Client: How does a nanobody grip a site where greasy side chains, charged groups and exposed backbone sit side by side? Mine is a patch of helices and loops on an EexN family lipoprotein from Enterobacterales.

The target is: MKKSIYLISAVVLAISITACKEQKSEAWYKDHPTETYNTYSDCLKSGESSDNCEFSYRAAKMFARSDNPEISNKFTELFNKKDEIRKQLTN

The starting binder is: EVQLVESGGGLVQAGGSLGLSCSASGLTFSSTILGWYRQAPGKQREFVAYITNNGKTNYADTVKGRFTISRDNAKNTVYLQMNSLKPEDTAVYYCSSITESLMVYWGQGTLVTVSS

Consultant: It has to cover the nonpolar surface while giving partners to polar groups that lose their water. All structures and outcomes here are computed predictions, not measurements, and real binding may differ. Residues are numbered sequentially along each chain, not by an antibody scheme.

Client: The first step is Val104 to Ser in the binder's CDR3. The valine's backbone hydrogen-bonds to that of target Gly47.

Consultant: This is predicted to be helpful, so it becomes the reference, the best design so far and the basis for the next step. Serine keeps that bond and adds one from its backbone to target Ser49, perhaps because the loop settles differently.

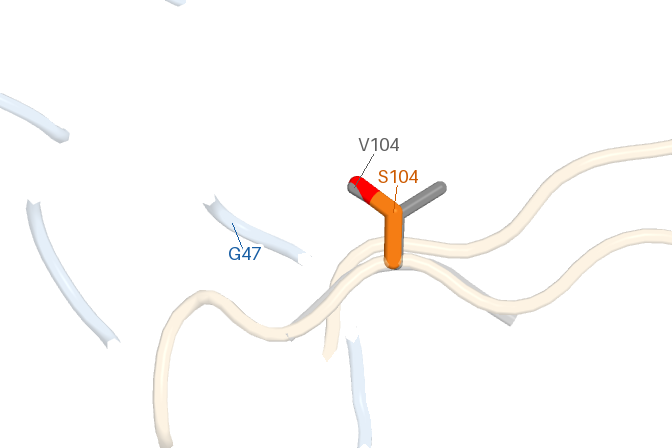
Binder Val104 to Ser beside target Gly47, with the old side chain gray, the new one orange and the target blue. Dashes in these pictures mark polar contacts in a single prediction; a bond that most other predictions lack is treated as absent in the text.

Client: Next come Ser104 to His and, in CDR2, Tyr50 to Leu. The serine bonds to target Gly47 and Ser49; the tyrosine rests against target Thr90 and bonds to its backbone.

Consultant: The modelled interaction gets stronger, and both are kept. His104 retains the backbone bonds and also lies against Gly47, while Leu50 only grazes target Leu89. The histidine's packing may help, but neither substitution is tested alone.

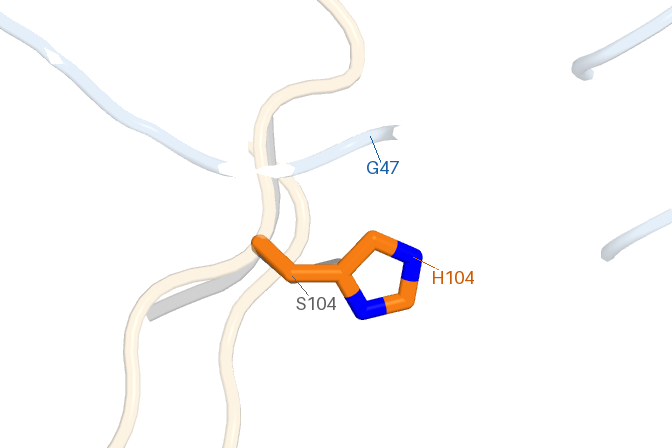
Binder Ser104 to His beside target Gly47.

Client: What about Leu102 to Gly in CDR3? The leucine nestles among target Leu44, Lys82, Ile85 and Arg86.

Consultant: A large predicted loss, with no reliable placement of the binder. Glycine probably leaves a nonpolar hollow empty and makes the loop floppier.

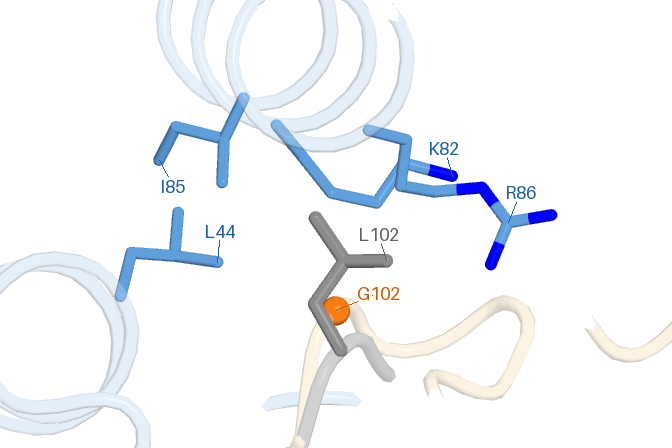
Binder Leu102 to Gly with target Leu44, Lys82, Ile85 and Arg86.

Client: And Ile98 to Leu, where CDR3 leans on target Leu89?

Consultant: That is predicted to be harmful. Leucine hardly reaches Leu89, and binder Ile33 loses target Thr90, although binder Met103 gains target Leu44. These side chains are isomers, so the position of the branch seems to matter.

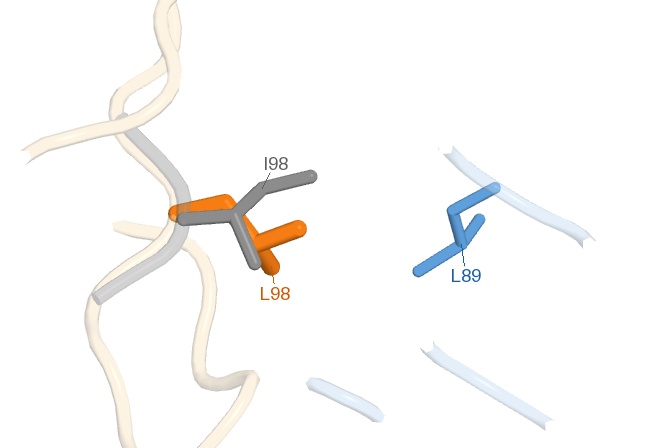
Binder Ile98 to Leu beside target Leu89.

Client: Suppose that same neighbor of Leu89 changes differently, Ile98 to Arg.

Consultant: It is predicted to destabilize the complex greatly, and no dependable arrangement emerges. A long, charged side chain is presumably a poor partner for leucine.

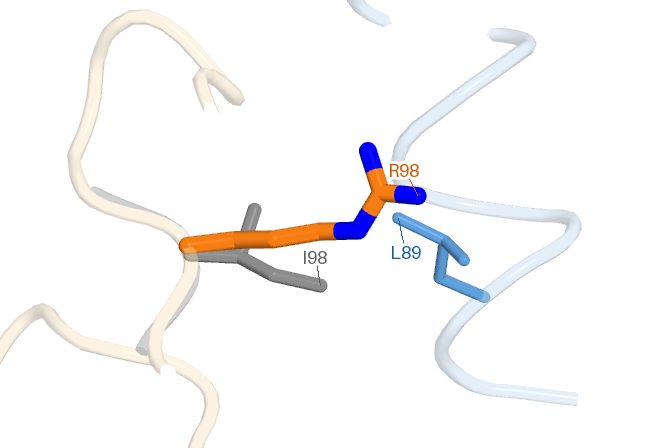
Binder Ile98 to Arg beside target Leu89.

Client: Tyr105 in CDR3 lies against target Ser49 and hydrogen-bonds to target Glu54. How does Tyr105 to Val fare?

Consultant: The modelled interaction gets weaker. Valine just brushes Ser49 and has no hydroxyl for Glu54. Other contacts shuffle: binder Thr99 picks up Glu54, for instance, while binder Ile98 loses target Leu89. The tyrosine's reach appears useful.

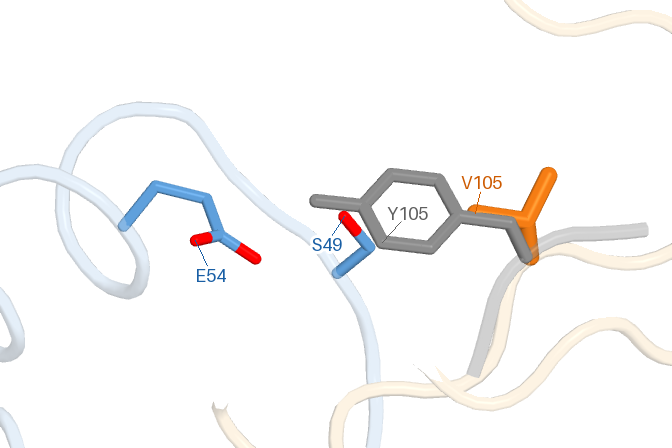
Binder Tyr105 to Val with target Ser49 and Glu54.

Client: Now take Leu50 to Val with Leu102 to Met. Leu50 grazes target Leu89, and Leu102 touches target Leu44, Lys82, Ile85 and Arg86.

Consultant: The pair is predicted to stabilize the complex and joins the reference. Val50 sits against Leu89, and Met102 keeps all those neighbors except Leu44. In the binder's framework, Phe47 also meets Leu89, and Arg45 forms a salt bridge with target Glu48. Binder Asn58 bonds to the Leu89 backbone.

These gains plausibly outweigh the hydrogen bonds lost from binder Asn53 to Arg86 and from binder Tyr105 to target Glu54, though the credit cannot be divided between the substitutions.

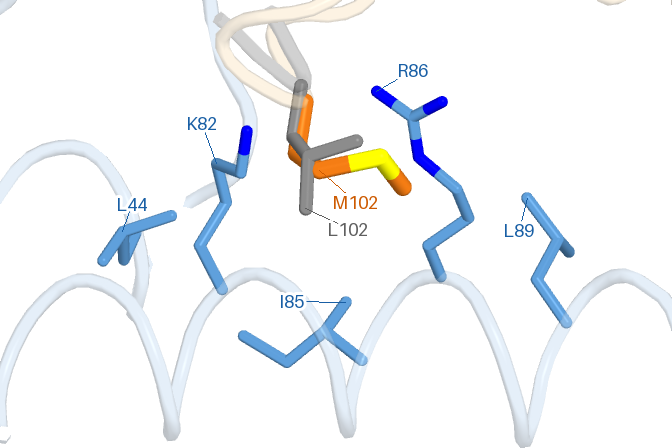
Binder Leu102 to Met with target Leu44, Lys82, Ile85, Arg86 and Leu89.

Client: What does Thr57 to Ser do in CDR2? The threonine only skims target Thr90.

Consultant: It is predicted to be harmless but brings no gain, so the reference stays. Serine has no lasting target contact, and there was probably little to lose.

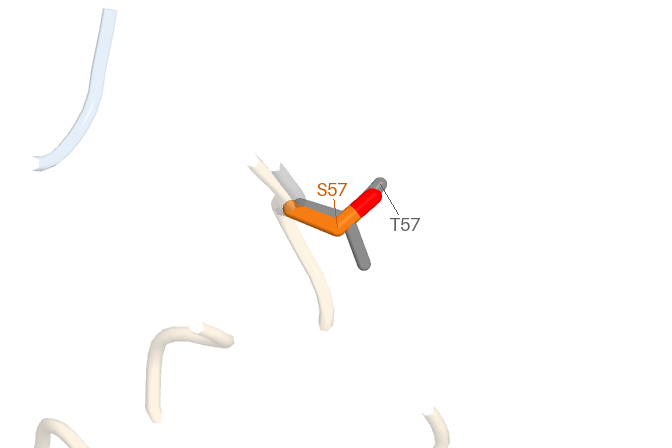
Binder Thr57 to Ser, with no target residue near enough to draw.

Client: Its neighbor hydrogen-bonds to target Asn91. What follows from Lys56 to Ser?

Consultant: A predicted loss. Serine makes no persistent contact with the target, likely because it is too short to span the gap.

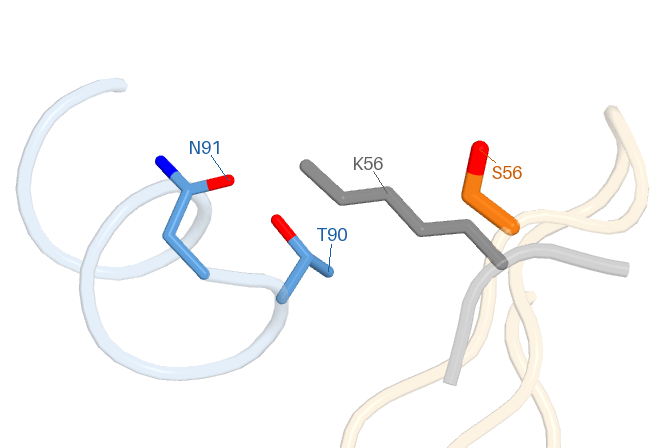
Binder Lys56 to Ser with target Thr90 and Asn91.

Client: And Thr99 to Val, at a CDR3 position that lightly touches target Glu54?

Consultant: The modelled interaction is about the same, and the reference keeps threonine. Valine touches Glu54 just as lightly, suggesting that the threonine hydroxyl contributes little. Binder Tyr105 regains its bond to Glu54 without evident benefit.

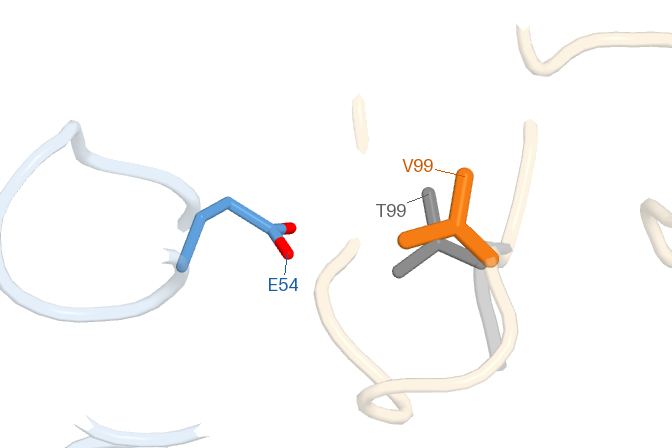
Binder Thr99 to Val beside target Glu54.

Client: Consider Asn58 to Gln with Ser101 to Ile. In CDR2, Asn58 bonds to the backbone of target Leu89 and Asn91 and contacts Thr90 and Asn91. In CDR3, Ser101 bonds to target Glu54, rests on target Tyr57, and bonds through its backbone to target Tyr40.

Consultant: Together they are predicted to be very harmful, leaving the binder's position uncertain. Isoleucine cannot replace serine's hydroxyl, and glutamine may overshoot its backbone partners. Either could be responsible.

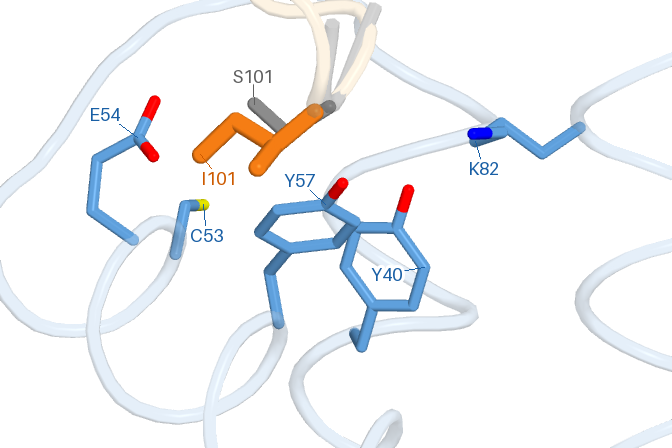
Binder Ser101 to Ile, overlaid on the earlier design's pose, with target Tyr40, Cys53, Glu54, Tyr57 and Lys82.

Client: How about Thr52 to Ser, where CDR2 presses on target Thr90?

Consultant: That is predicted to destabilize the complex. Serine still meets Thr90, and binder Asn53 regains its bond to target Arg86, so the contacts do not explain the result.

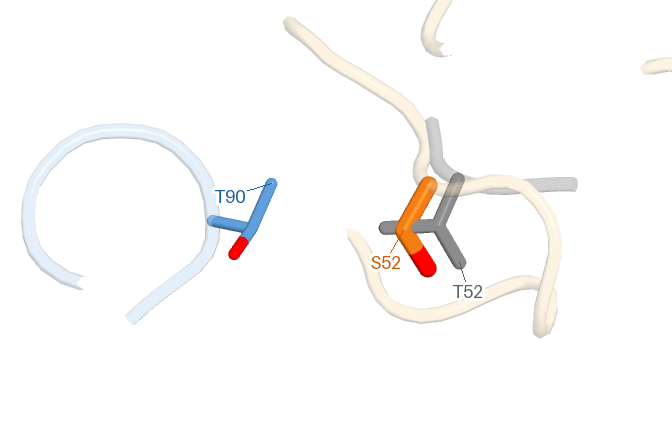
Binder Thr52 to Ser beside target Thr90.

Client: What of Ser101 to Arg alone, replacing the partner of target Tyr40, Glu54 and Tyr57?

Consultant: The predicted loss is large, and no trustworthy binding geometry appears. Arginine could in principle pair with glutamate, but it probably lacks room here.

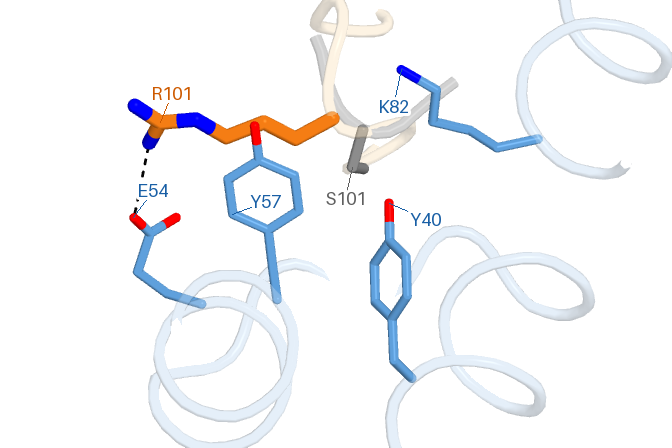
Binder Ser101 to Arg with target Tyr40, Glu54, Tyr57 and Lys82.

Client: Then Ser101 to Ala, at that same spot, along with Met102 to Arg? The methionine lies against target Lys82, Ile85 and Arg86.

Consultant: The modelled interaction gets much weaker, and the binder cannot be placed with confidence. Alanine lacks the hydroxyl for target Glu54, while arginine would bring positive charge near Lys82 and Arg86. Both are plausible causes.

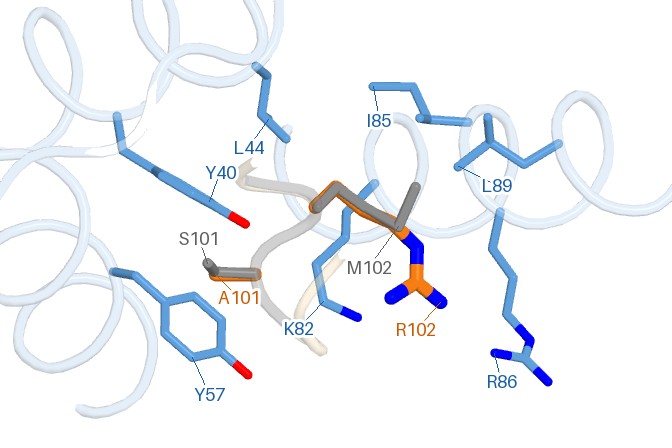
Binder Ser101 to Ala and Met102 to Arg amid target residues including Tyr40, Tyr57, Lys82, Ile85 and Arg86.

Client: Back at the CDR2 bond to target Asn91, what happens with Lys56 to Ala?

Consultant: It is predicted to be very harmful. Alanine only skims target Thr90. Binder Arg45 loses its salt bridge and binder Phe47 leaves target Leu89, although binder Ile33 and Met102 now reach that leucine. As with serine, a short side chain seems unable to hold Asn91, and here the effects spread further.

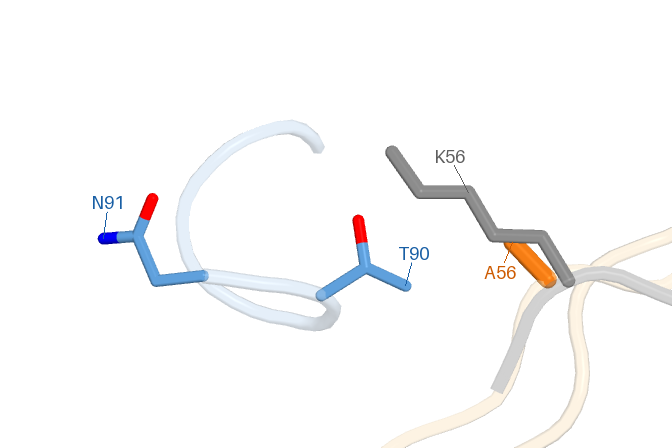
Binder Lys56 to Ala with target Thr90 and Asn91.

Client: Another step pairs Ser101 to Thr with Tyr105 to Ile. The serine engages target Tyr40, Glu54 and Tyr57, and the tyrosine covers target Ser49.

Consultant: A large predicted loss follows. Thr101 keeps Tyr40 and Tyr57 but misses Glu54, and Ile105 has no stable contact. The binder also loses the Arg45 salt bridge and contacts from Met103 and His104 to target Gly47. Merely having a hydroxyl at 101 may not suffice, though the missing ring could matter as much.

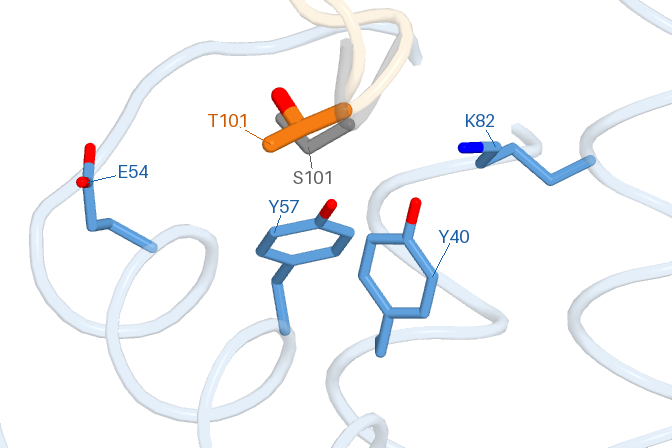
Binder Ser101 to Thr with target Tyr40, Glu54, Tyr57 and Lys82.

Client: And Ile98 to Val with Tyr105 to Leu, whose old side chains rest on target Leu89 and Ser49 respectively?

Consultant: They are predicted to destabilize the complex severely. Val98 still meets Leu89, but Leu105 scarcely reaches Ser49. The binder loses the Arg45 salt bridge, the Ser101 bond to target Glu54 and a His104 bond to target Gly47. This fits a preference for tyrosine at 105, without clearing the valine.

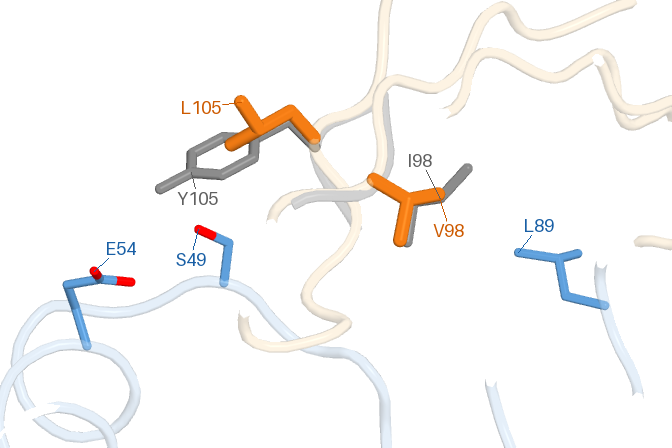
Binder Ile98 to Val and Tyr105 to Leu with target Ser49, Glu54 and Leu89.

Client: What about Met103 to Asn with His104 to Gln? The methionine sits among target Cys43, Leu44, Gly47, Ser49 and Cys53, and the histidine hydrogen-bonds to Gly47 and Ser49.

Consultant: The modelled interaction gets far weaker, and the binder shifts. Asn103 touches Ser49 and bonds to target Glu54, while Gln104 keeps only a backbone bond to Ser49. New bonds to target Arg86 appear, but binder Phe47 and Val50 leave target Leu89 and the Arg45 salt bridge breaks. Asparagine probably suits the largely nonpolar pocket poorly, though glutamine may share the blame.

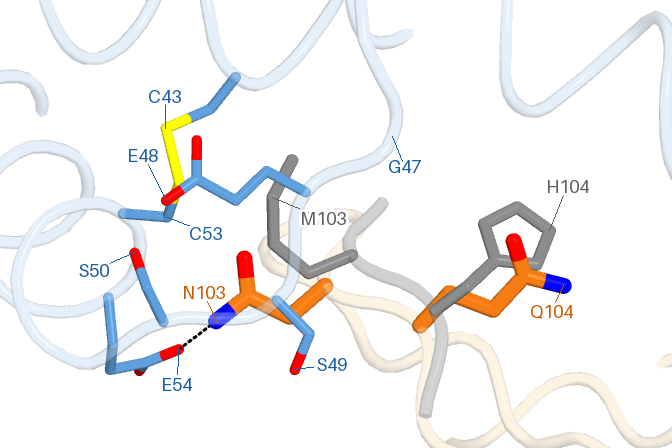
Binder Met103 to Asn and His104 to Gln amid target residues including Cys43, Gly47, Ser49, Cys53 and Glu54.

Client: In CDR2, how do Val50 to Leu and Thr52 to Ile fare? The old residues contact target Leu89 and Thr90 respectively.

Consultant: The combination is predicted to be harmful. Both contacts survive, but binder Phe47 loses Leu89, and binder Asn58 no longer lies against target Thr90 and Asn91. The added bulk may hold these neighbors away.

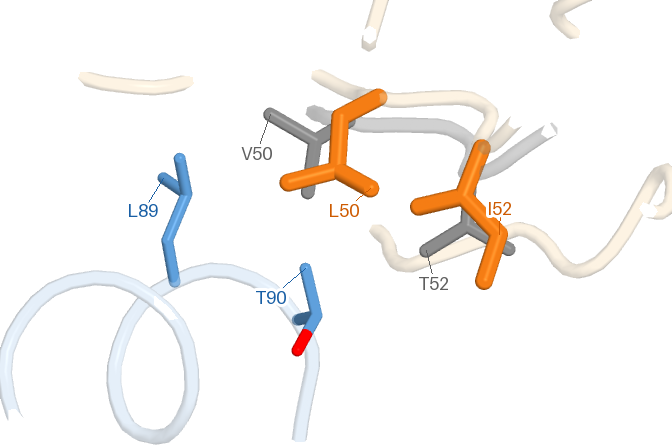
Binder Val50 to Leu and Thr52 to Ile with target Leu89 and Thr90.

Client: Which design comes out best overall?

Consultant: The reference from the seventh step, a large predicted gain over the start, with a confidently modelled interface. Its net substitutions are Tyr50 to Val, Leu102 to Met and Val104 to His.

Its sequence is: EVQLVESGGGLVQAGGSLGLSCSASGLTFSSTILGWYRQAPGKQREFVAVITNNGKTNYADTVKGRFTISRDNAKNTVYLQMNSLKPEDTAVYYCSSITESMMHYWGQGTLVTVSS

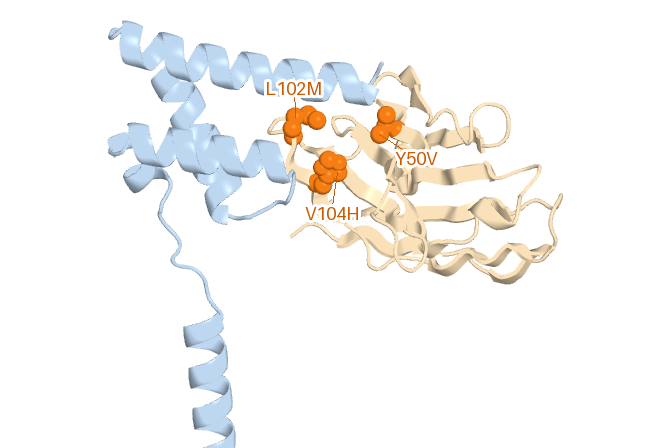
The whole final complex, with the target pale blue, the binder pale orange and the side chains that differ from the start as orange spheres.

Client: So what does this target want from a binder?

Consultant: The predictions favor a CDR3 that combines nonpolar packing with well-placed hydrogen bonds. That means a small serine at 101 for target Glu54, methionine or leucine at 102 against target Lys82, Ile85 and Arg86, and methionine at 103 beside target Cys43 and Cys53. Histidine at 104 pairs with the target backbone at Gly47 and Ser49, and tyrosine at 105 covers Ser49.

Around target Leu89, they favor binder Phe47, Val50 and Ile98. Binder Thr52, Lys56 and Asn58 hold target Thr90 and Asn91, while binder Arg45 and Trp106 engage target Glu48. Some of these preferences rest only on paired substitutions or modelled contacts.

On the binder, the predictions argue against arginine at 98 or 101, leucine at 98, glycine at 102, shortening 52 or 56, and aliphatic replacements at 105. Positions 57 and 99, which hardly meet the target, appear to tolerate small changes.